Redesigning a minibinder for a Fic family protein

The target is a Fic family protein from Pseudomonadota, and the sequence shown may be one domain of it: MDFSSPLRRCAAAPQIPRLLDVFERDCLAKYMPCRPDLDENLIRAIAVTHVEFILIHPFREGNGRLSRLLADVMAVQAGYVPLDYSSWERNKEAYFAAINQGLNCNYEPMEYWVRQALWT
The binder is an 81-residue minibinder, and this is the starting design: MVEFIRRLFRIMISLLPNPKKMGKKAAKAAKKGLRALKKRAEKYRSETASEEIYGQEGINQSKELVKQYDKLIAEIDKLLN

The two are predicted to dock like this:
């Protein structure tokens, strides 16, 4: 699940610290903590956070592993268990296409994949 | 990016559920989730290239995250007993 496909170019290295500050303020503060009473809010929060982390691409390698761990923590704080990514692994092209839709601020495709990954 | 890896793990620790604010049903669910999270965090740390990806600081922070999981699980067990 690493962000290694020919997607949008990674942010330039000097921009990454500023983009990470924006990520913490605007994504994490806006969507966290997720309340367990509204599944739609959790799904959106994970989708936006996951897509934005991958698009920032802060590391050369391991962005997939780290972004999934963060998504798992978000799910657990909302009362779920860590996500099951098997459908993403079987559908890699569609998963990467969903990440690319974040370039247009369209997170609905990733929300679909988050719904497939959520379970109890 | 030693500082970003530290910030990321700090965020994940800050998001962990607070057992003191839960009823018994929610605490049981949180324990299930925390045990599975611990297993996944340990798996990711043990996988190939973990030292390259995490660096020494990321490995240390992953170990700290697992310690927090153990602490919270013990807290929940105490609450449920």
């Amino acid at each position: 699940m690493d962000f290694s496909s020919p997607l949008r170019r990674c942010a330039a290295a000097p921009q990454i610290p500023r983009l990470l500050d924006v990520f913490e303020r605007d994504c994490l503060a806006k969507y966290m903590p997720c309340r367990p009473d509204l599944d739609e809010n959790l799904i959106r929060a994970i989708a936006v956070t996951h897509v934005e982390f991958i698009l920032i691409h802060p590391f050369r390698e391991g962005n997939g592993r780290l972004s999934r761990l963060l998504a798992d923590v978000m799910a657990v704080q909302a009362g779920y268990v860590p996500l099951d990514y098997s459908s993403w692994e079987r559908n890699k092209e569609a998963y990467f296409a969903a990440i690319n839709q974040g370039l247009n601020c369209n997170y609905e495709p990733m929300e679909y994949w988050v719904r497939q990954a959520l379970w109890t | 990016m030693v500082e970003f890896i530290r910030r990321l793990f700090r965020i994940m620790i800050s998001l962990l559920p607070n057992p003191k604010k839960m009823g018994k049903k929610a605490a049981k669910a949180a324990k299930k989730g925390l045990r599975a999270l611990k297993k996944r965090a340990e798996k990711y740390r043990s996988e190939t290239a973990s030292e390259e990806i995490y660096g020494q600081e990321g490995i240390n922070q992953s170990k700290e995250l697992v310690k927090q999981y153990d602490k919270l699980i013990a807290e929940i067990d105490k609450l449920l007993n």
Every structure and every change in binding described here is computed by a model that judges predicted interfaces; none has been measured.

Problem: The first variant makes two changes to the starting design. L37K, on helix 2, replaces a leucine that lies against the target's D72, V73, V76 and P82. Y54E, in the loop after that helix, replaces a tyrosine that rests on the target's L66. Do L37K and Y54E bring about stronger predicted binding than that of the best design so far?

Solution: No; predicted binding weakens by a large margin. The model finds no placement reliable enough to read contacts from. Both changes put a charge where the old side chain met mostly greasy residues, which probably hurts, but the pair cannot show which change matters more. The starting design remains the best.

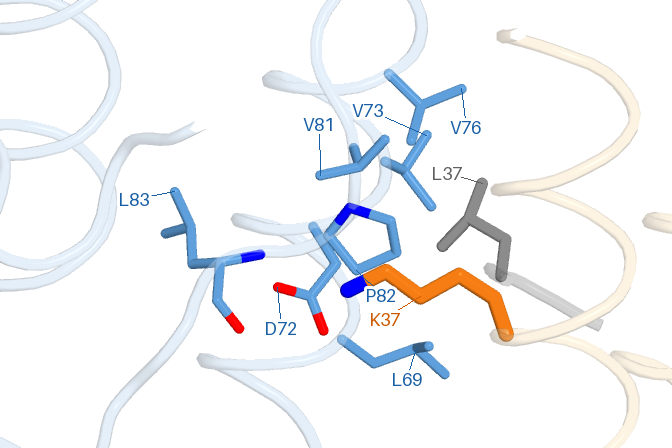
L37K from the first variant, laid onto the earlier design's pose, with the old side chain in gray, the new one in orange and the target's residues, including D72, V73, V76 and P82, in blue. These views use one predicted model apiece and draw its polar contacts as dashes; the text follows the consensus of the predictions, so the two can differ.

Problem: The next variant makes one change to the starting design, E57D on helix 3. The old glutamate has no lasting contact with the target. Explain how E57D changes predicted binding to the target.

Solution: It leaves predicted binding roughly as is. The aspartate touches nothing on the target either. Both side chains carry a negative charge and differ only in length, so little is likely to change at a position away from the contacts. The starting design stays in place.

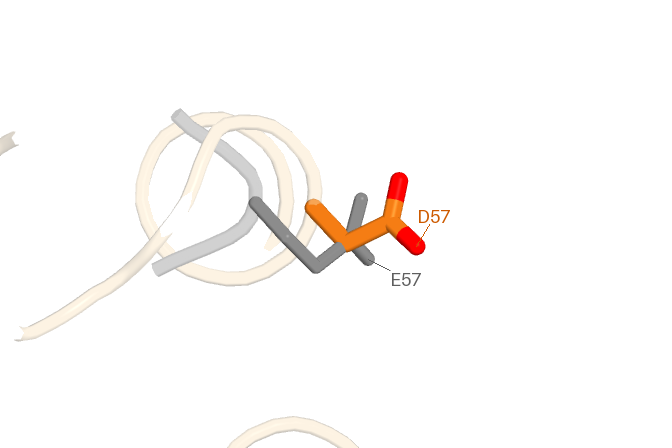
E57D on helix 3, with no target residue close enough to be drawn.

Problem: Two neighbors on helix 1 of the starting design change together, F4A and I5K. F4 sits against the target's L20 and F59, and I5 against F59 and L66. Choose one label for the predicted effect of F4A with I5K: beneficial, detrimental, or neutral.

Solution: Neutral, as predicted binding is about the same. A4 and K5 both still meet F59, while the contacts with L20 and L66 are gone from these two positions. Nearby, the binder's R7 now reaches L20, and L8 reaches F59 and L70, though F9 loses L69. These new contacts may make up for the smaller and more polar side chains. The variant is not carried forward.

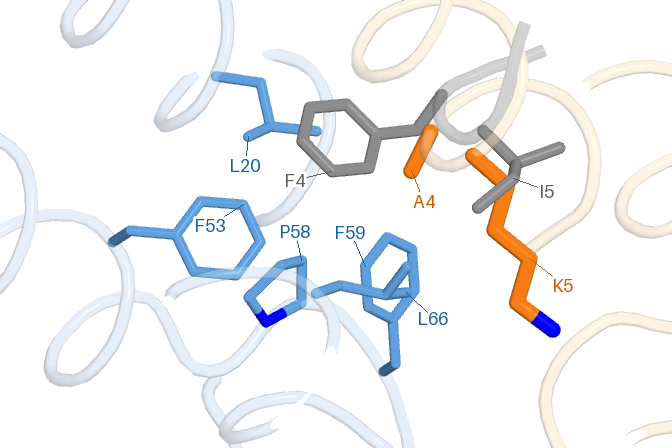
F4A and I5K beside the target's L20, F53, P58, F59 and L66.

Problem: This variant returns to helix 2 of the starting design with G33V and L37K. G33 only grazes the target's V76, Y80, V81 and P82, while L37 lies firmly against D72, V73, V76 and P82. Do G33V and L37K bring about stronger predicted binding than that of the best design so far?

Solution: No; predicted binding weakens greatly, and again no trustworthy placement emerges. A lysine at 37 would bring its charge in among V73, V76 and P82, which is a plausible cause. The added bulk at 33 could also contribute, and this pair does not separate them. The starting design is kept.

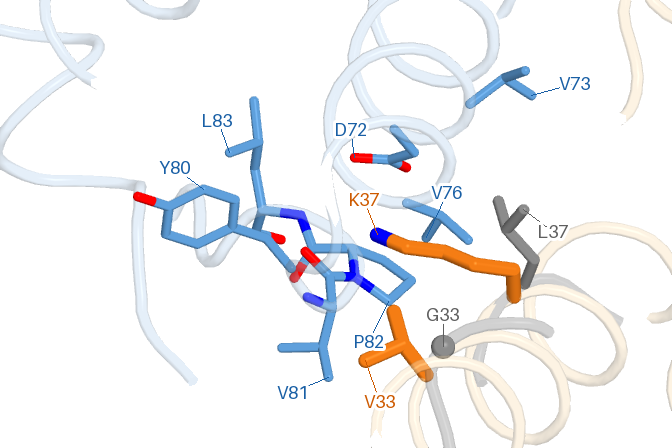
L37K and G33V, laid onto the earlier design's pose, near the target's D72, V73, V76, Y80, V81, P82 and L83.

Problem: Here the starting design takes M1I, in the loop at the start of the chain, and A29T, on helix 2. M1 rests on the target's F59, and A29 just brushes G79. Explain how M1I with A29T changes predicted binding to the target.

Solution: It erodes predicted binding badly. Yet I1 still rests on F59, and T29 still only brushes G79. Elsewhere the binder's L15 gains Q77, I5 loses L66, and K32 loses its hydrogen bond to the backbone of T120. These modest shifts do not clearly explain so large a drop, and neither change can be singled out. The starting design stays.

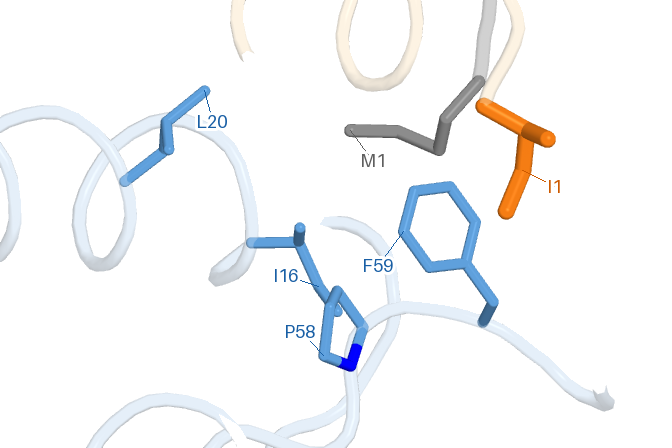
M1I beside the target's I16, L20, P58 and F59.

Problem: The starting design now takes M12A on helix 1 and G33S on helix 2. M12 fills a space against the target's L69, L70 and V73; G33 passes lightly by V76, Y80, V81 and P82. Choose one label for the predicted effect of M12A with G33S: beneficial, detrimental, or neutral.

Solution: Detrimental, and by a wide margin. A12 keeps only a faint touch on V73. S33 does gain contact with V76 and a hydrogen bond to the backbone of Y80, but that does not rescue the design. The loss of methionine's greasy bulk is the likelier cause, though the two changes were made together. The starting design is retained.

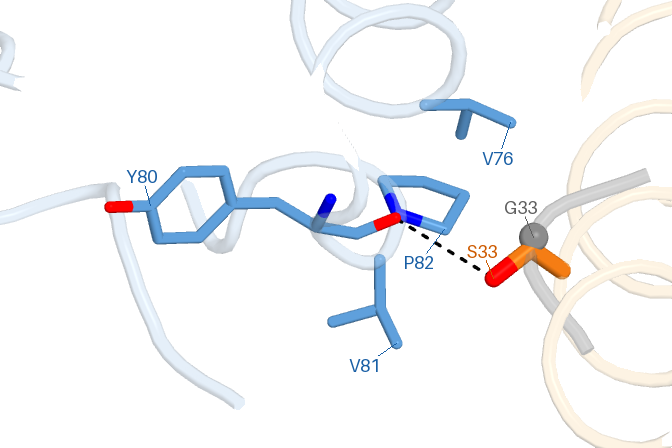
G33S near the target's V76, Y80, V81 and P82.

Problem: Two more changes are made to the starting design, G33A on helix 2 and Y54I in the following loop. G33 makes only slight contact with the target's V76, Y80, V81 and P82, and Y54 lies on L66. Do G33A and Y54I bring about stronger predicted binding than that of the best design so far?

Solution: Yes, stronger binding is predicted. A33 now sits against V76 and V81, and I54 against F59. The binder's M1 adds I16, L20 and P58, while I5, L8 and I11 lose L66, F53 and E24 respectively. Small, greasy additions suit these nonpolar neighbors, which may help, but credit cannot be divided between the two. Both changes are carried forward, and this becomes the best design so far.

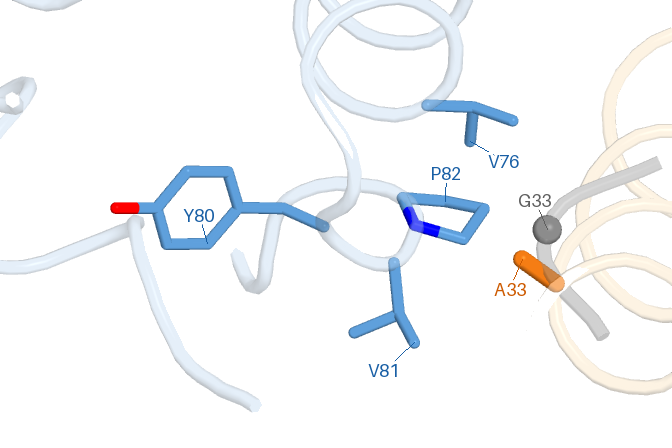
G33A near the target's V76, Y80, V81 and P82.

Problem: Starting from the new best design, one change is made on helix 1, F4V. In this design F4 reaches the target's L20, F23, E24, F53 and F59. Explain how F4V changes predicted binding to the target.

Solution: It leaves predicted binding about as it was, although the binder's pose shifts. V4 keeps L20 and F59 and adds I16, but gives up F23, E24 and F53. Meanwhile the binder's L8 picks up F53 and I11 picks up E24. Valine is smaller but still greasy, and the shifted neighbors probably cover some of what it gives up. The best design does not change.

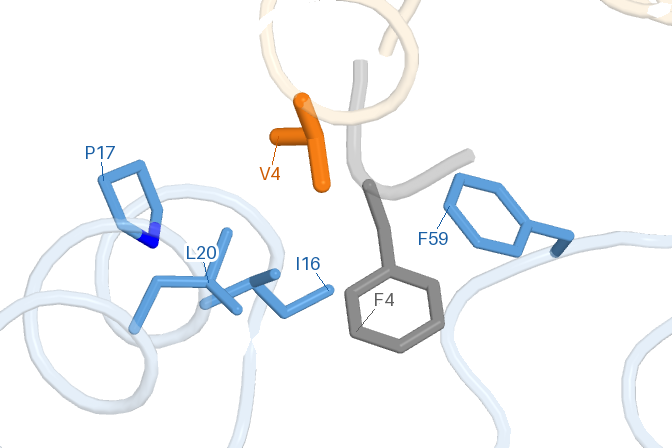
F4V with the old binder laid onto the new pose, near the target's I16, P17, L20 and F59.

Problem: The best design so far now takes R40F on helix 2. R40 forms a salt bridge with the target's D72, lies against P82, and makes a hydrogen bond to the backbone of L83. Choose one label for the predicted effect of R40F: beneficial, detrimental, or neutral.

Solution: Detrimental, by a large margin. The model no longer settles on a dependable placement, so there are no new contacts to describe. Phenylalanine has no charge to pair with D72, and this single change makes that a reasonable explanation. R40 is kept.

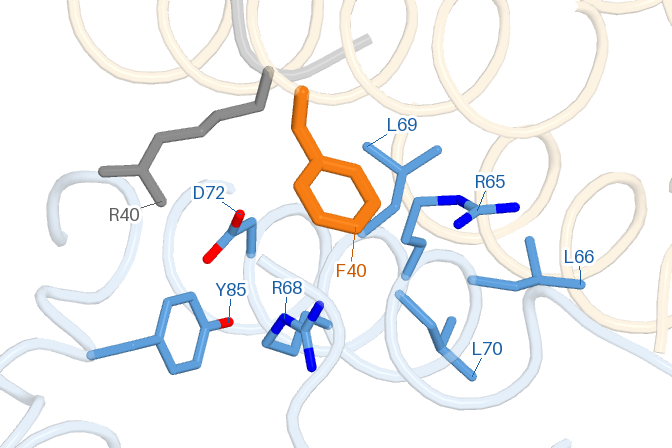
R40F, laid onto the earlier design's pose, near the target's R65, L66, R68, L69, L70, D72 and Y85.

Problem: The best design so far takes F4T on helix 1 and A41L on helix 2. F4 touches the target's L20, F23, E24, F53 and F59, while A41 only skims L69. Do F4T and A41L bring about stronger predicted binding than that of the best design so far?

Solution: No; predicted binding roughly matches the reference. The pose shifts, leaving T4 against I16 and F59 and L41 firmly against L69. The binder's R7 gains L20, L8 gains F53 and I11 gains E24, while M1 loses L20, L8 loses L28 and L15 loses M32. The larger leucine may offset the smaller, more polar threonine, but the pair cannot prove it. Neither change is kept.

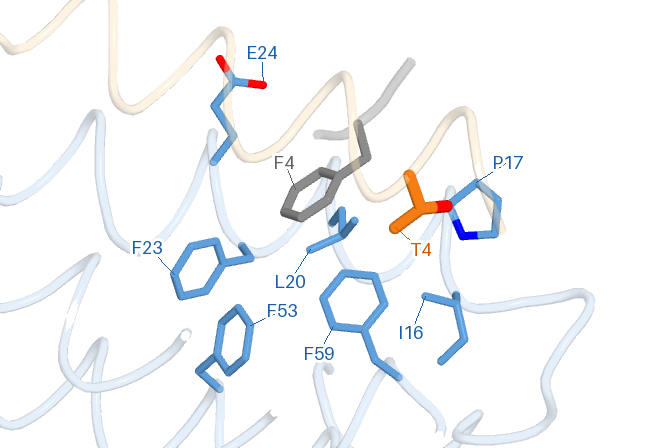
F4T near the target's I16, P17, L20, F23, E24, F53 and F59.

Problem: Two helix 2 changes, L34D and E47D, are made to the best design so far. L34 has no lasting target contact in this design, while E47 lies against the target's R65. Explain how L34D with E47D changes predicted binding to the target.

Solution: It erodes predicted binding severely, and no dependable pose remains. Aspartate keeps the negative charge at 47 but is shorter, so it may reach R65 less well; at 34, a charge replaces a greasy side chain. Either could be to blame. The best design is unchanged.

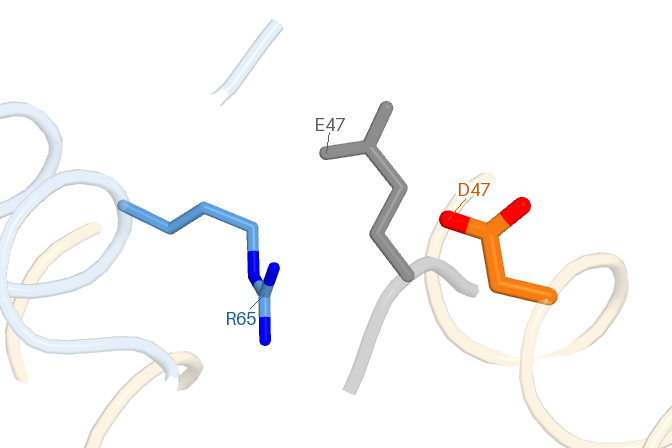
E47D, laid onto the earlier design's pose, beside the target's R65.

Problem: R40 changes again in the best design so far, this time alone to leucine, R40L. The arginine pairs with the target's D72, touches P82 and hydrogen-bonds to the backbone of L83. Choose one label for the predicted effect of R40L: beneficial, detrimental, or neutral.

Solution: Detrimental, again by a large margin. L40 still lies against D72 and P82, but the salt bridge and the hydrogen bond are gone. The binder's M12 also loses L69, and L15 loses V73 and Q77, while A36 gains V76. Contact alone seems not to be enough here; an uncharged side chain cannot answer D72. R40 remains.

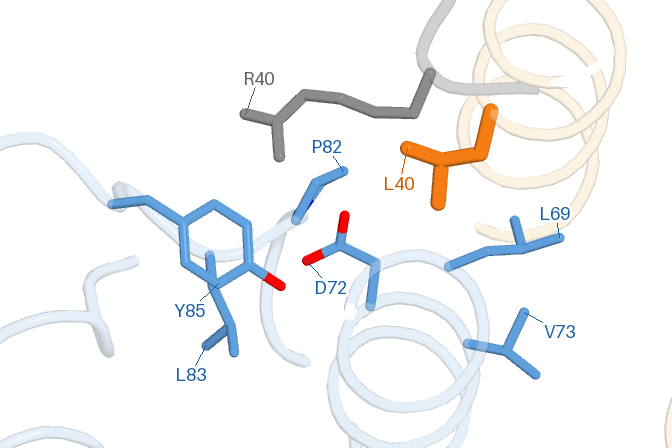
R40L near the target's L69, D72, V73, P82, L83 and Y85.

Problem: The best design so far takes L8M on helix 1 and R40A on helix 2. L8 lies against the target's L28, L66 and L70; R40 holds D72, P82 and the backbone of L83. Do L8M and R40A bring about stronger predicted binding than that of the best design so far?

Solution: No; predicted binding weakens greatly. M8 keeps L66 and L70 and trades L28 for F53, whereas A40 merely grazes L69 and D72. The binder's A33 also loses V81. The missing charge at 40 is the likelier cause, given the losses when that residue changes alone, but L8M is not cleared. The best design stays.

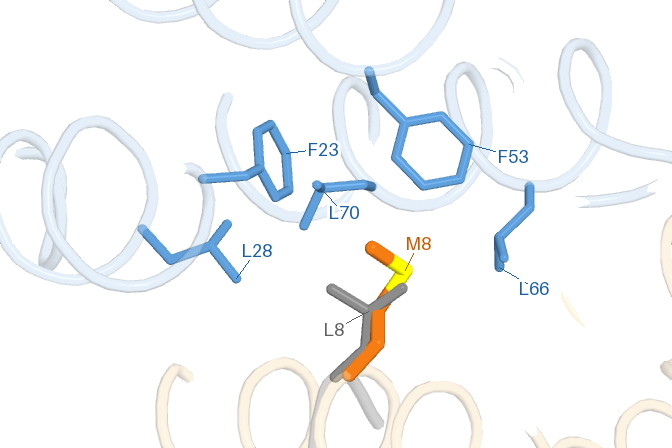
L8M near the target's F23, L28, F53, L66 and L70.

Problem: A related pair, L8V and R40L, is made in the best design so far. As before, L8 meets the target's L28, L66 and L70, and R40 engages D72, P82 and the backbone of L83. Explain how L8V with R40L changes predicted binding to the target.

Solution: It erodes predicted binding heavily, and the model gives no reliable placement. R40L is already harmful alone in the predictions, so it may account for much of this; what L8V adds stays unknown. Neither change is adopted.

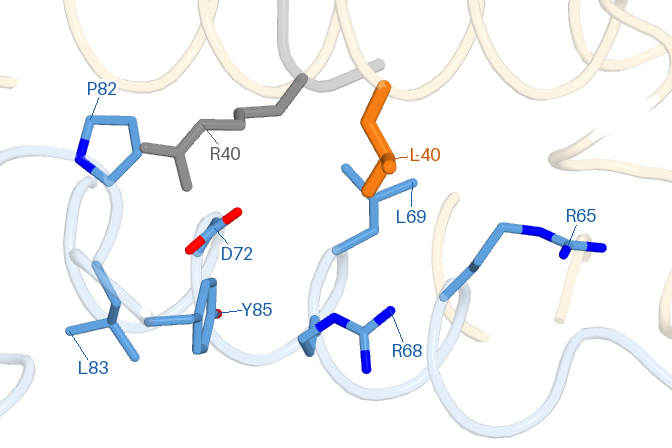
R40L from the pair with L8V, laid onto the earlier design's pose, near the target's R65, R68, L69, D72, P82, L83 and Y85.

Problem: Position 8 now changes alone in the best design so far, L8F. The leucine rests against the target's L28, L66 and L70. Choose one label for the predicted effect of L8F: beneficial, detrimental, or neutral.

Solution: Detrimental, plainly though not drastically. F8 keeps L66 and L70 and meets F53 in place of L28. Around it, the binder's M1 loses I16, F9 loses L69 and I54 loses F59. The bulkier aromatic ring may crowd its neighbors. L8 is kept.

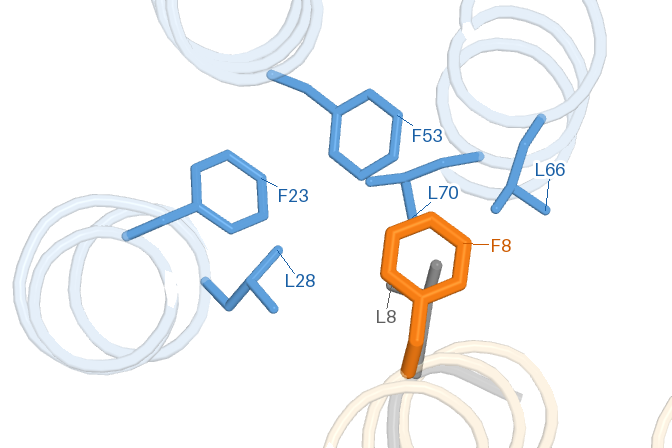
L8F near the target's F23, L28, F53, L66 and L70.

Problem: The best design so far takes A27R on helix 2. A27 has no lasting contact with the target. Does A27R bring about stronger predicted binding than that of the best design so far?

Solution: Yes, stronger binding is predicted, even though R27 touches nothing on the target either. Elsewhere the binder's P17 gains V76, and R40 adds contact with D72 and Y85 but loses P82; L8 loses L66 and L37 loses V76. The contacts do not directly explain the gain. A27R is carried forward, joining G33A and Y54I in the best design so far.

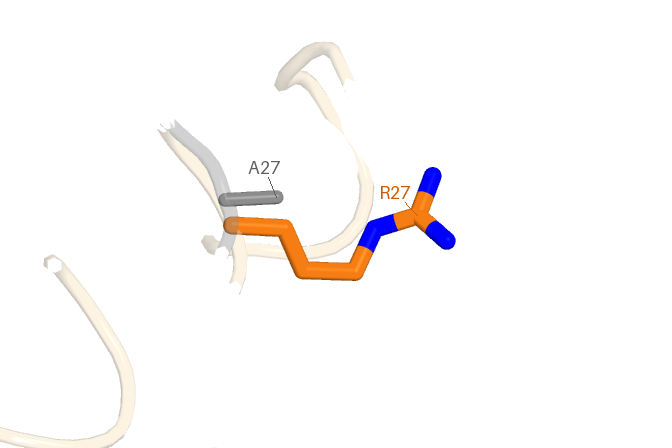
A27R on helix 2, with no target residue close enough to be drawn.

Problem: Two helix 1 changes, F4Y and L15N, are made to the updated best design. F4 touches the target's L20, F23, E24, F53 and F59; L15 touches M32, P33, V73 and Q77. Explain how F4Y with L15N changes predicted binding to the target.

Solution: It leaves predicted binding about as is. Y4 hydrogen-bonds to D21 and to the backbone of P17, and keeps L20 and F59. N15 hydrogen-bonds to Q77 and still meets M32, but loses P33 and V73. New polar contacts may balance lost greasy ones. The best design is unchanged.

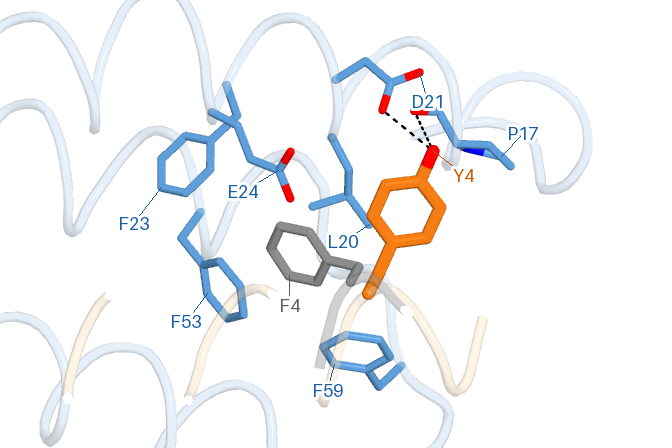
F4Y near the target's P17, L20, D21, F23, E24, F53 and F59.

Problem: The best design so far takes K24S on helix 2 and I54L in the loop. K24 has no lasting target contact, and I54 only skims R60. Choose one label for the predicted effect of K24S with I54L: beneficial, detrimental, or neutral.

Solution: Neutral; predicted binding is about the same. Neither S24 nor L54 makes a lasting contact, so there was little to lose at either position. The pair is not carried forward.

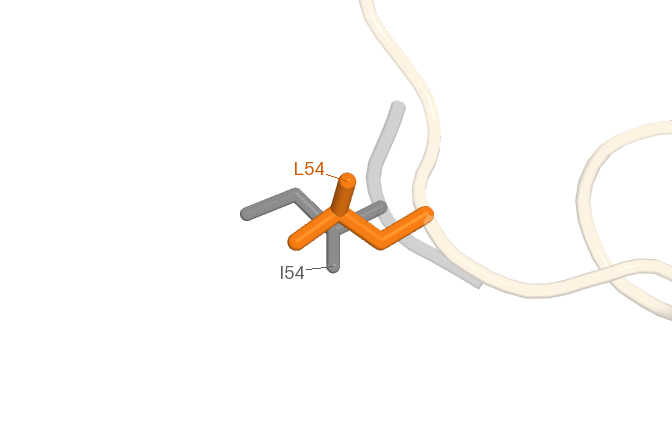
I54L in the loop, with no target residue close enough to be drawn.

The overall best is the starting design with A27R, G33A and Y54I, and its predicted binding is far better than the start's: MVEFIRRLFRIMISLLPNPKKMGKKARKAAKKALRALKKRAEKYRSETASEEIIGQEGINQSKELVKQYDKLIAEIDKLLN

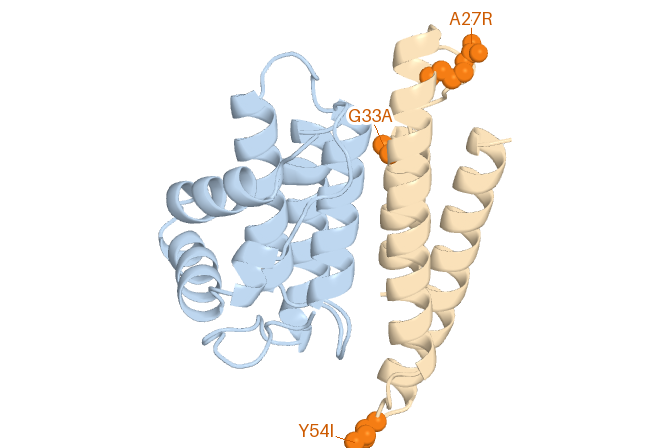
The whole final complex, with the target in pale blue, the binder in pale orange and the side chains that differ from the start as orange spheres.

What does this target want from a binder? The predictions most clearly favor an arginine at binder position 40, where it can pair with the target's D72 and reach the backbone of L83. Phenylalanine and leucine each cost a great deal there on their own, and alanine appears only in a pair that also fares badly.

Around that charge, the predictions favor greasy side chains. Leucine suits position 8, where phenylalanine alone is worse. Leucine at 37 faces V73 and P82, and both pairs containing lysine there fall far behind. Methionine at 12 covers L69, L70 and V73, and the one pair that trims it to alanine does poorly. Glutamate at 47 pairs with R65, and is best kept until a shorter acid is tested alone.

Position 33 seems to suit a small alanine, though it arrived together with Y54I; valine and serine appear only in losing pairs. Position 4 is forgiving: valine alone, and alanine, threonine or tyrosine in pairs, all leave predicted binding about the same. A27R helps without touching the target, so positions outside the interface deserve testing too.

What to avoid, on these predictions, is removing the charge at 40 or, more tentatively, placing one at 37.